# Designing a minibinder against mycobactin synthase protein K

This site on mycobactin synthase protein K, from Mycobacteriaceae, asks one small protein to satisfy two kinds of chemistry. An open strand edge offers backbone hydrogen bonds, which require precise alignment, while the neighboring helices present greasy side chains bordered by charges. A 64-residue binder has to cover the nonpolar surface without leaving polar groups buried and unpaired.

Target sequence: MIGSWHGTDGGYLELYWAAKDLISHYYDADPYDLGLHAAIADLSKVNRGFGPLLLPRIVASVFANEPRCRRIMFDPDHRNTATRRLCEWAGCKFLGEHDTTNRRMALYALEAPTTAA

Starting binder: SSFYDSVHKVVAFERKDVAVLILFAPQGIRILRYPRREAERIVRELRKKHGDRLTVEIEEVPPQ

Predicted starting complex, target first:
């Protein structure tokens, strides 16, 4: 069943626990941080304008339905200008460029809305 | 065992002829982008599989 829902033009991505991923070596990871590897670039490429319309809704839905998660991490390749611009537009904090195994990533964190103290 | 056997919530964002499905399961969160008709078919299949155990929220994204 899994493969039958992806189709040729379908997009698929899975959020992952960032603390268990390589990127956790490059920032002070929280156990419930979620990561999203390629989704922003795919959303931006397939439907112009759909990325900016969709990303806030996706992020809000993830934060609402996984309240333990306080940050969503993005790790585009440093040359992926489109994804980096979308991260900046979304209000992500930039956590630097880092050389990993065989690539250089630009690391971004999108924080959940602040809860009043 | 399978992610789709454990899905308990679907959030769908529909706009024109495209939809994005966010699937929530204990194993994790998956995001799927499909033609609107295919996304609606997937939701119907999930409802058939899970019945009342599945929560479905659908939002039509404004054209602007």
């Amino acid at each position: 069943m899994i493969g039958s829902w992806h189709g040729t033009d379908g997009g698929y991505l899975e959020l992952y626990w960032a603390a268990k991923d390589l990127i956790s070596h490059y920032y002070d990871a929280d156990p419930y941080d979620l990561g999203l590897h390629a989704a922003i670039a795919d959303l931006s490429k397939v439907n112009r304008g759909f990325g900016p319309l969709l990303l806030p809704r996706i992020v809000a839905s993830v934060f609402a339905n996984e309240p333990r998660c306080r940050r969503i991490m993005f790790d585009p390749d440093h040359r992926n200008t489109a994804t980096r611009r979308l991260c900046e537009w979304a209000g992500c904090k930039f956590l630097g460029e880092h050389d990993t195994t065989n690539r250089r990533m630009a690391l971004y964190a999108l924080e959940a809305p602040t809860t009043a103290a | 065992s399978s992610f789709y056997d454990s899905v308990h919530k679907v959030v769908a964002f529909e706009r024109k002829d495209v939809a994005v499905l966010i699937l929530f399961a204990p194993q994790g969160i998956r995001i799927l982008r499909y033609p609107r008709r295919e996304a609606e078919r997937i939701v119907r299949e999930l409802r058939k599989k899970h019945g009342d155990r599945l929560t479905v929220e659908i939002e039509e994204v404004p054209p602007q």

All structures and effects on binding here are computed, and none is measured. Each mutant is compared with the parent, meaning the best design so far, and every change is in the binder.

At the start, the binder's third strand pairs with target Gly11, Leu13 and Leu15. Its first two strands face target Phe50, Leu54, Arg57, Ile58 and Asn65, while its helix lies against target Trp5.

## The two flanks: target Trp5 and Asn65

The first mutant is p.Tyr34Val. Binder Tyr34, on the third strand, hydrogen-bonds to the backbone of target Trp5 and His6 and rests against both, as well as Gly10. The predicted classification is affinity-neutral, and the parent stays. Valine only grazes Trp5, so the tyrosine's hydrogen bonds appear to add little net benefit.

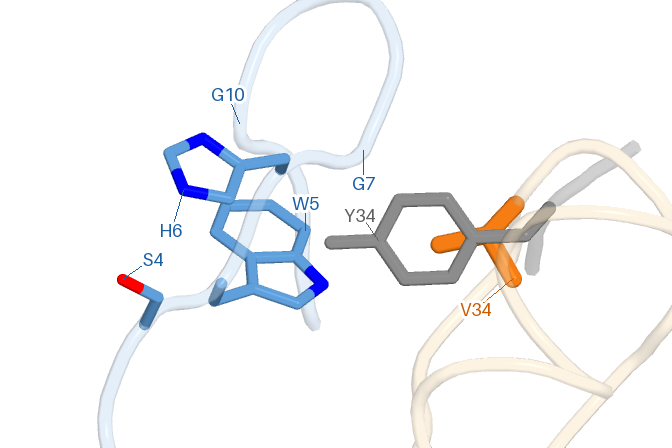
Binder p.Tyr34Val beside target Trp5, His6 and Gly10, with the old side chain gray, the new one orange and the target's residues blue. Only one of the repeated predictions is pictured each time, with dashes for its possible hydrogen bonds; a bond that most other predictions lack is treated as absent in the text.

On the second strand, p.Phe24Gly removes a ring that lies against target Asn65. Predicted binding is severely impaired, and the model finds no reliable placement for the binder. Glycine gives up the packing surface and also favors strands poorly, so the interface, the fold or both may suffer.

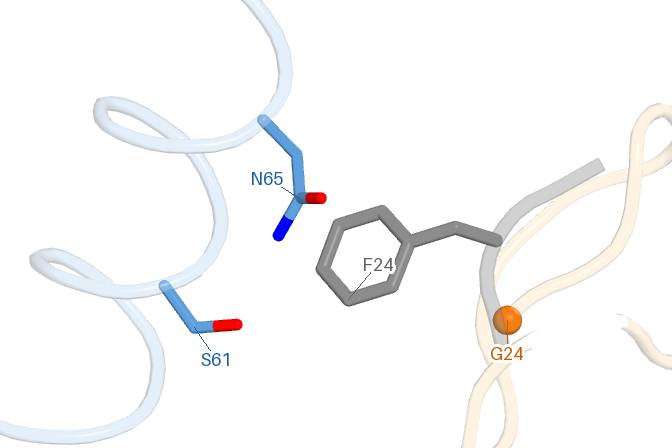
Binder p.Phe24Gly near target Ser61 and Asn65.

Next comes p.Val20Met/p.Ile29His/p.Arg30Ile/p.Ile42Tyr. Binder Val20 touches target Phe50 and Leu54, Ile29 pairs with and packs against Leu15, Arg30 hydrogen-bonds to Tyr12 and forms a salt bridge with Glu14, and Ile42 meets Trp5. The predicted binding outlook is strongly negative. Methionine adds target Val46, and histidine keeps the backbone pairing while reaching target Leu34. However, Ile30 cannot make arginine's polar bonds, and Tyr42 hardly reaches the tryptophan. These losses, or a polar ring among leucines, could be responsible, but the mutant does not separate them.

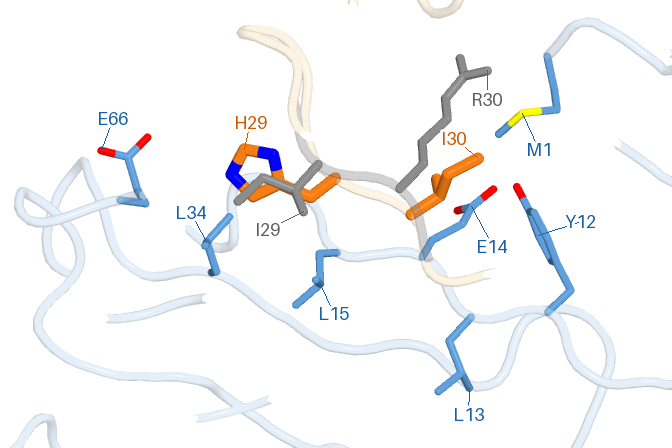
Binder p.Ile29His/p.Arg30Ile near target Tyr12, Glu14, Leu15 and Leu34.

The pair p.Arg30Leu/p.Tyr34Ile replaces the binder's polar links to target Tyr12 and Glu14 and to the backbone of Trp5 and His6. When it is modeled, the complex is destabilized. Leu30 merely leans on target Glu14 and Ile34 on Trp5, while binder Tyr4 and Ile42 lose that tryptophan. Since valine is tolerated at position 34, the arginine change is the likelier cause, though it is not tested alone.

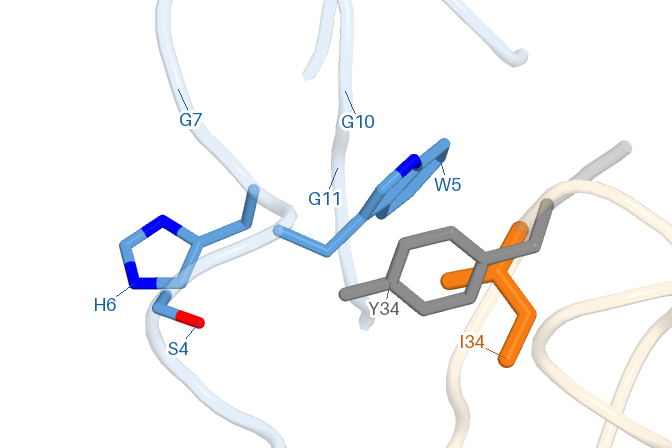
Binder p.Tyr34Ile near target Trp5, His6 and Gly10.

With p.Phe24Leu, the ring against target Asn65 becomes a branched aliphatic group. Following this change, predicted binding is reduced, though less than with glycine. Leucine still reaches Asn65, which suggests that contact alone is insufficient and that the broad, flat ring fills this space better.

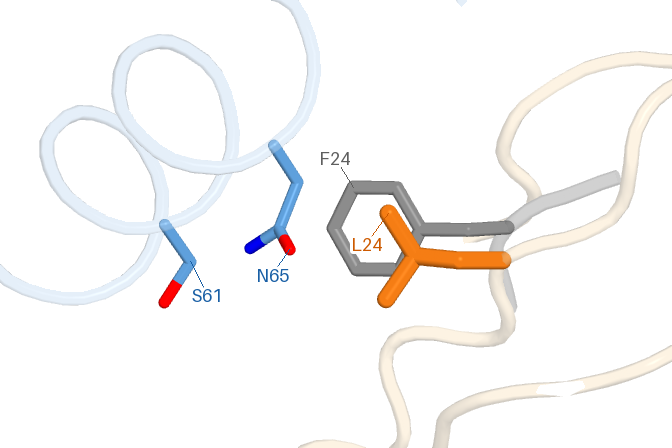
Binder p.Phe24Leu beside target Ser61 and Asn65.

## The paired strand and the helical face

In p.Phe13Gln/p.Ile29Leu/p.Leu32Asn/p.Glu59Gln, the outgoing binder residues are Phe13 on target Leu54 and Arg57, Ile29 on Leu15, Leu32 on Tyr12, and Glu59 in a salt bridge with Arg57. The predicted verdict is a large loss, with no dependable binding mode. Making two hydrophobic contacts polar while neutralizing a charge pair plausibly removes too much at once.

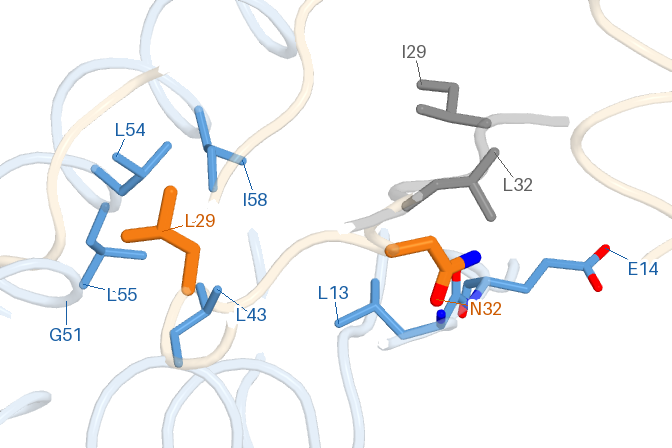
Binder p.Leu32Asn/p.Ile29Leu, laid onto the parent's pose, with target Leu13, Glu14, Leu54 and Ile58.

The change p.Arg33Val alters a residue whose backbone pairs with target Gly11 and whose side chain lies on Val46. It is classified as affinity-enhancing in the prediction and becomes the parent. Valine keeps the backbone bond but loses the Val46 contact, while binder Arg15 finds target Asn47 and a few other packing contacts lapse. The contacts offer no clear explanation, but a strand-favoring, uncharged residue may suit this nonpolar neighborhood better than arginine.

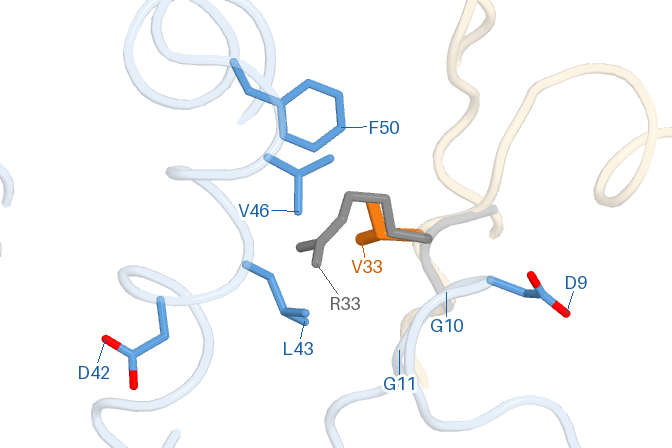
Binder p.Arg33Val near target Gly11, Val46 and Phe50.

On the second strand, p.Ile22Trp enlarges the side chain that meets target Ile58. Binding is predicted to be badly impaired, and no convincing complex emerges. The indole is probably too bulky for the space between the binder's sheet and the target's helix.

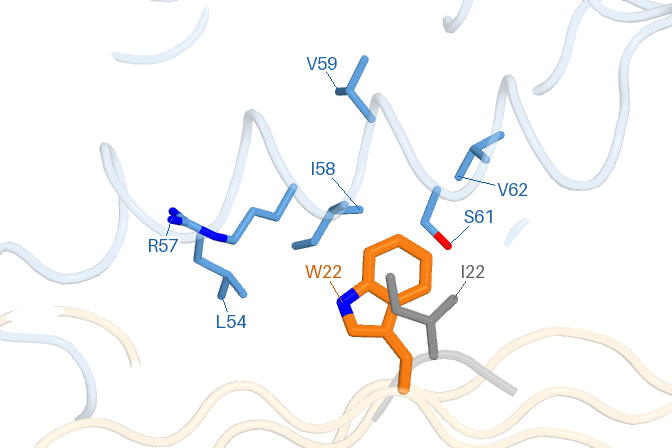
Binder p.Ile22Trp near target Leu54, Ile58, Ser61 and Val62.

The mutant p.Arg15Gly/p.Val18Arg/p.Val33Phe/p.Gln64Asn follows. In the parent, binder Arg15 hydrogen-bonds to target Asn47, Val18 brushes Asn47 and Phe50, Val33 pairs with Gly11, and Gln64 skims Leu53. The predicted outlook is positive, and all four changes pass into the new parent.

The binder shifts on the target. Phe33 retains the backbone bond and packs against target Gly11, Leu13, Val46 and Ile58, while Arg18 forms a salt bridge with Asp9 and touches Phe50. Gly15 only grazes target Phe50, and Asn64 meets Gly51. The backbones of binder Pro26 and Gln27 gain hydrogen bonds to target Trp17, although binder Arg30 loses its salt bridge. A filled hydrophobic hollow and a new charge pair are plausible reasons, but no single change can take the credit.

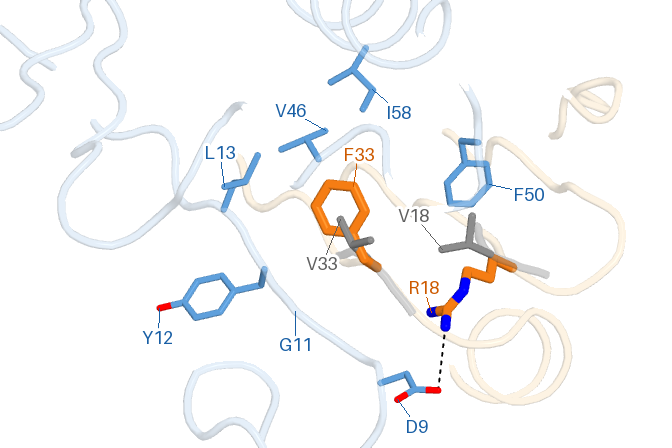
Binder p.Val33Phe/p.Val18Arg among target Asp9, Gly11, Leu13, Val46, Phe50 and Ile58.

The change p.Ile31Val shortens a residue that pairs with target Leu13 and packs against Leu13 and Leu15. In the model, the stability of the complex is essentially unaffected, so the parent is retained. Valine keeps its backbone bond and trades target Leu15 for Ile58, though binder Phe33 loses its bond to Gly11. Either branched side chain seems able to serve here.

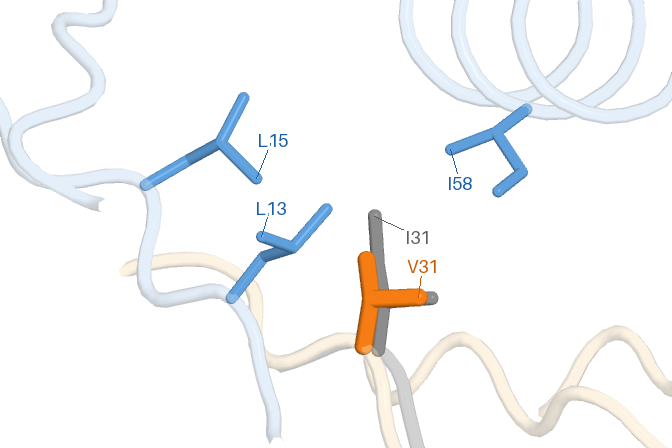
Binder p.Ile31Val among target Leu13, Leu15 and Ile58.

## The rim and the ends of the sheet

The set p.Glu14Tyr/p.Tyr34Val/p.Glu38Arg/p.Thr55Glu involves little of the interface. Binder Tyr34 now just brushes target Ile2, and the other three have no steady contact. Following these changes, predicted binding is about unaltered, and none is kept. Tyr14 skims target Phe50 and the rest stay clear, which probably explains why even a charge reversal is tolerated.

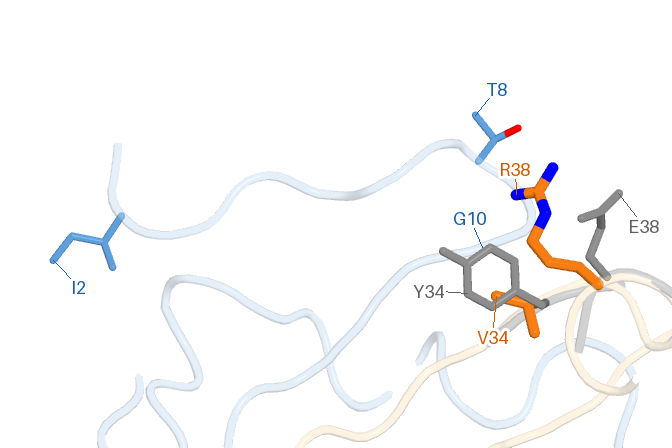
Binder p.Tyr34Val/p.Glu38Arg near target Ile2, Thr8 and Gly10.

In p.Leu32Arg/p.Asn64Arg, arginines replace the binder's contacts with target Tyr12 and Gly51. The computed verdict is a heavy loss. Arg32 still touches target Tyr12, Arg64 has only glancing contacts with Phe50, Gly51 and Leu53, and binder Phe33 loses its backbone bond to Gly11. Neither arginine gains a salt bridge, so either may be an uncompensated charge near nonpolar surface.

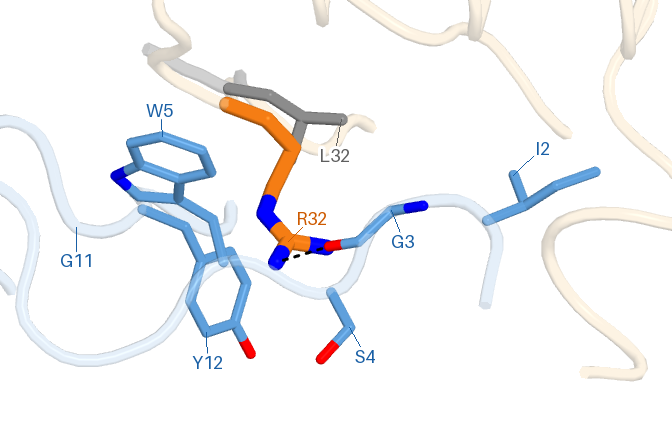
Binder p.Leu32Arg near target Trp5, Gly11 and Tyr12.

The mutant p.Tyr4Pro/p.Lys9Gln/p.Ile22Val/p.Phe24Leu alters binder Tyr4 on target Met1 and Ile2, Lys9 hydrogen-bonded to Asn65, Ile22 on Ile58, and Phe24 on Val62 and Asn65. Its predicted classification is strongly affinity-reducing, and the binder's position becomes uncertain. Leucine at position 24 is unfavorable alone in the starting design, and trimming its neighbors may further weaken the grip on the same helix.

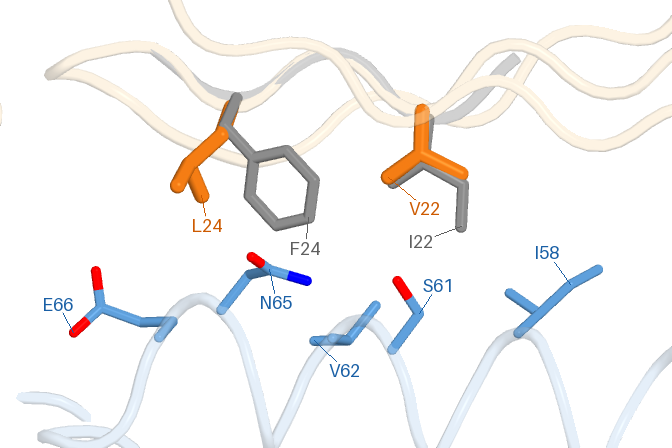
Binder p.Phe24Leu/p.Ile22Val, laid onto the parent's pose, near target Ile58, Val62 and Asn65.

In the turn before the third strand, p.Gln27Trp changes a residue whose backbone hydrogen-bonds to target Trp17. Predicted binding is greatly impaired. That bond survives, and binder Arg30 even regains its salt bridge with target Glu14, so the contacts do not explain the result. A bulky, rigid ring may fit the turn poorly.

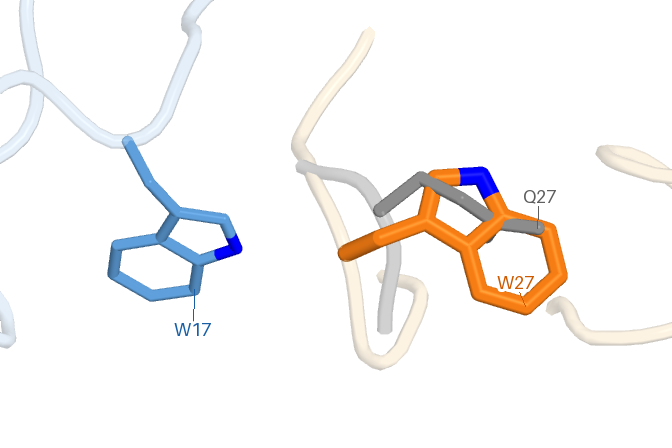
Binder p.Gln27Trp beside target Trp17.

The pair p.Phe24Leu/p.Leu32Tyr exchanges an aromatic residue on target Val62 and Asn65 for an aliphatic one, and does the reverse on Tyr12. The modeled outlook is very negative. Leu24 keeps only target Asn65, Tyr32 stays on Tyr12, and the turn loses its hydrogen bonds to Trp17. The smaller residue at position 24 probably contributes again, and the new ring evidently does not compensate.

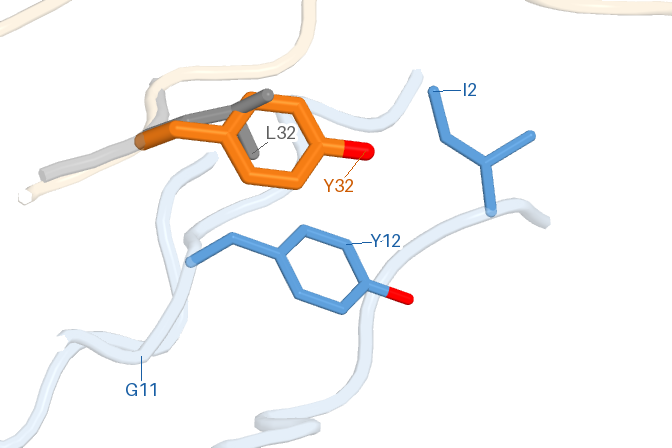
Binder p.Leu32Tyr near target Ile2, Gly11 and Tyr12.

In p.Glu38Ile/p.Ile58Thr, on the binder's helix and fourth strand, neither original residue makes steady contact with the target. When it is modeled, the complex is stabilized, and this mutant becomes the parent. Ile38 lightly touches target Trp5 and Thr8, while Thr58 stays clear. Binder Arg18 adds a hydrogen bond to the backbone of target Asp9 and rests against Arg48 despite their like charges, and binder Phe33 loses target Leu13. The benefit may be indirect, through a small adjustment of fold or pose, and cannot be assigned to either change.

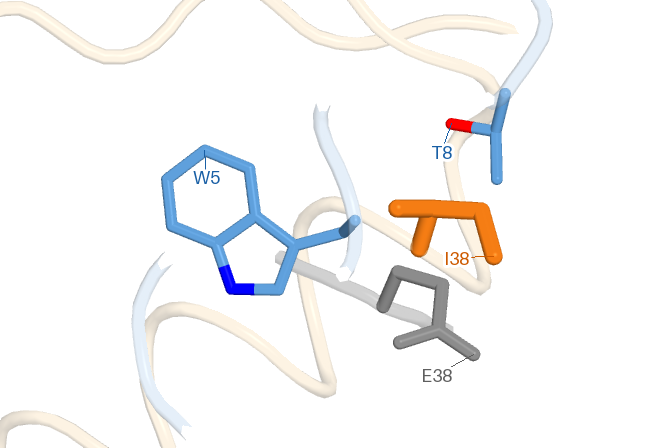
Binder p.Glu38Ile near target Trp5 and Thr8.

On the first strand, p.Val11Ile lengthens a residue that only skims target Ser61 and Asn65. Following the change, predicted binding is much the same, and the parent stands. Isoleucine now packs against target Asn65, while binder Arg30 loses its salt bridge with Glu14. The two effects may cancel, or both may be minor.

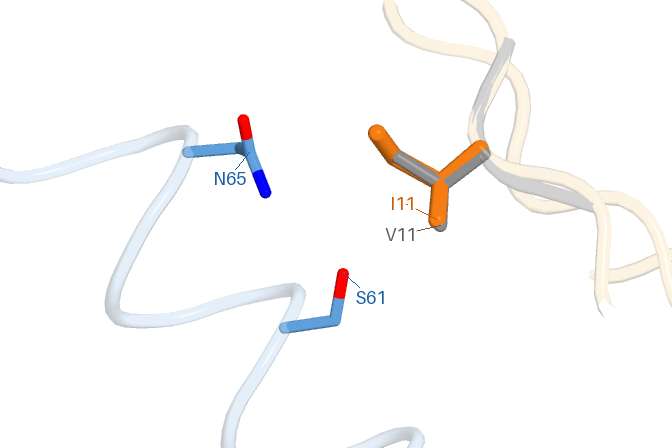
Binder p.Val11Ile near target Ser61 and Asn65.

The change p.Gln27Met returns to the turn residue whose backbone binds target Trp17. The predicted verdict is neutral, and the change is not carried forward. Methionine preserves the bond, as tryptophan does, so the difference between them probably lies in shape: a slender, flexible chain fits whether or not it is polar.

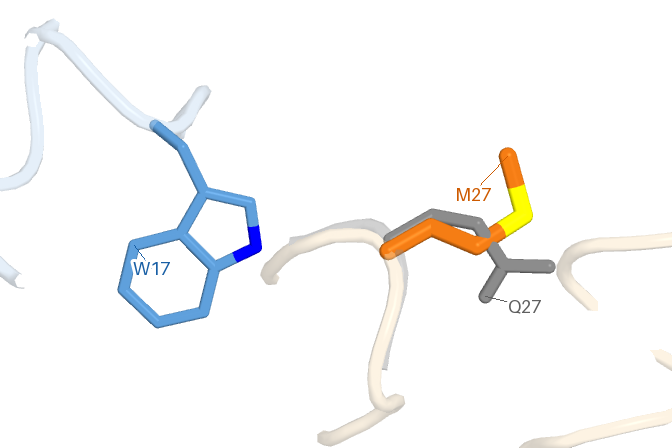
Binder p.Gln27Met beside target Trp17.

## What the target asks of a binder

The best design is p.Arg15Gly/p.Val18Arg/p.Arg33Phe/p.Glu38Ile/p.Ile58Thr/p.Gln64Asn relative to the start. It is predicted to bind far better than the starting binder, and its interface is modeled with confidence.

Final binder: SSFYDSVHKVVAFEGKDRAVLILFAPQGIRILFYPRRIAERIVRELRKKHGDRLTVETEEVPPN

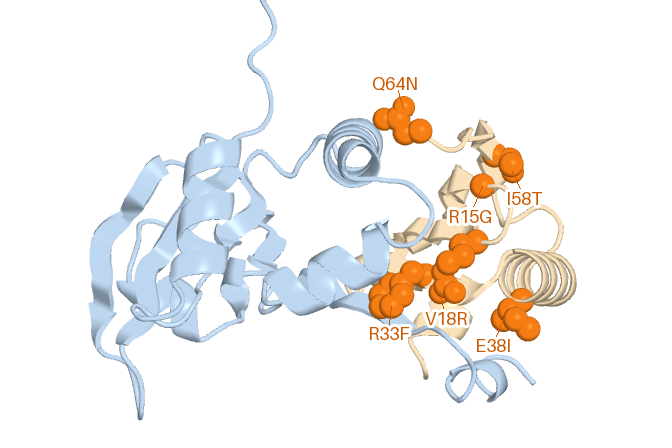
The final complex, with the target pale blue, the binder pale orange and the side chains that differ from the start as orange spheres.

The predictions favor a strand that pairs through binder positions 29, 31 and 33 with target Leu15, Leu13 and Gly11, preceded by a turn that bonds to Trp17. Isoleucine or valine serves at position 31. Position 33 prefers a hydrophobic residue to arginine, and the best design places phenylalanine there against target Val46. It also pairs binder Arg18 with target Asp9, although that change is never tested alone.

Against the target's helices, the predictions favor closely fitted nonpolar side chains. Binder Phe24 on target Val62 and Asn65 has the firmest support, alongside Ile22 on Ile58 and Val62. Binder Phe13, Val20, Ile29, Arg30 and Leu32 are worth keeping on weaker evidence, since they are only replaced in unfavorable combinations. Binder positions 11 and 34 allow some variation.

The changes to avoid are shrinking binder Phe24, placing tryptophan at position 22 or 27, and probably adding polar or unpaired charged groups along the hydrophobic face. An extra contact or salt bridge is not enough by itself to improve predicted binding to this target.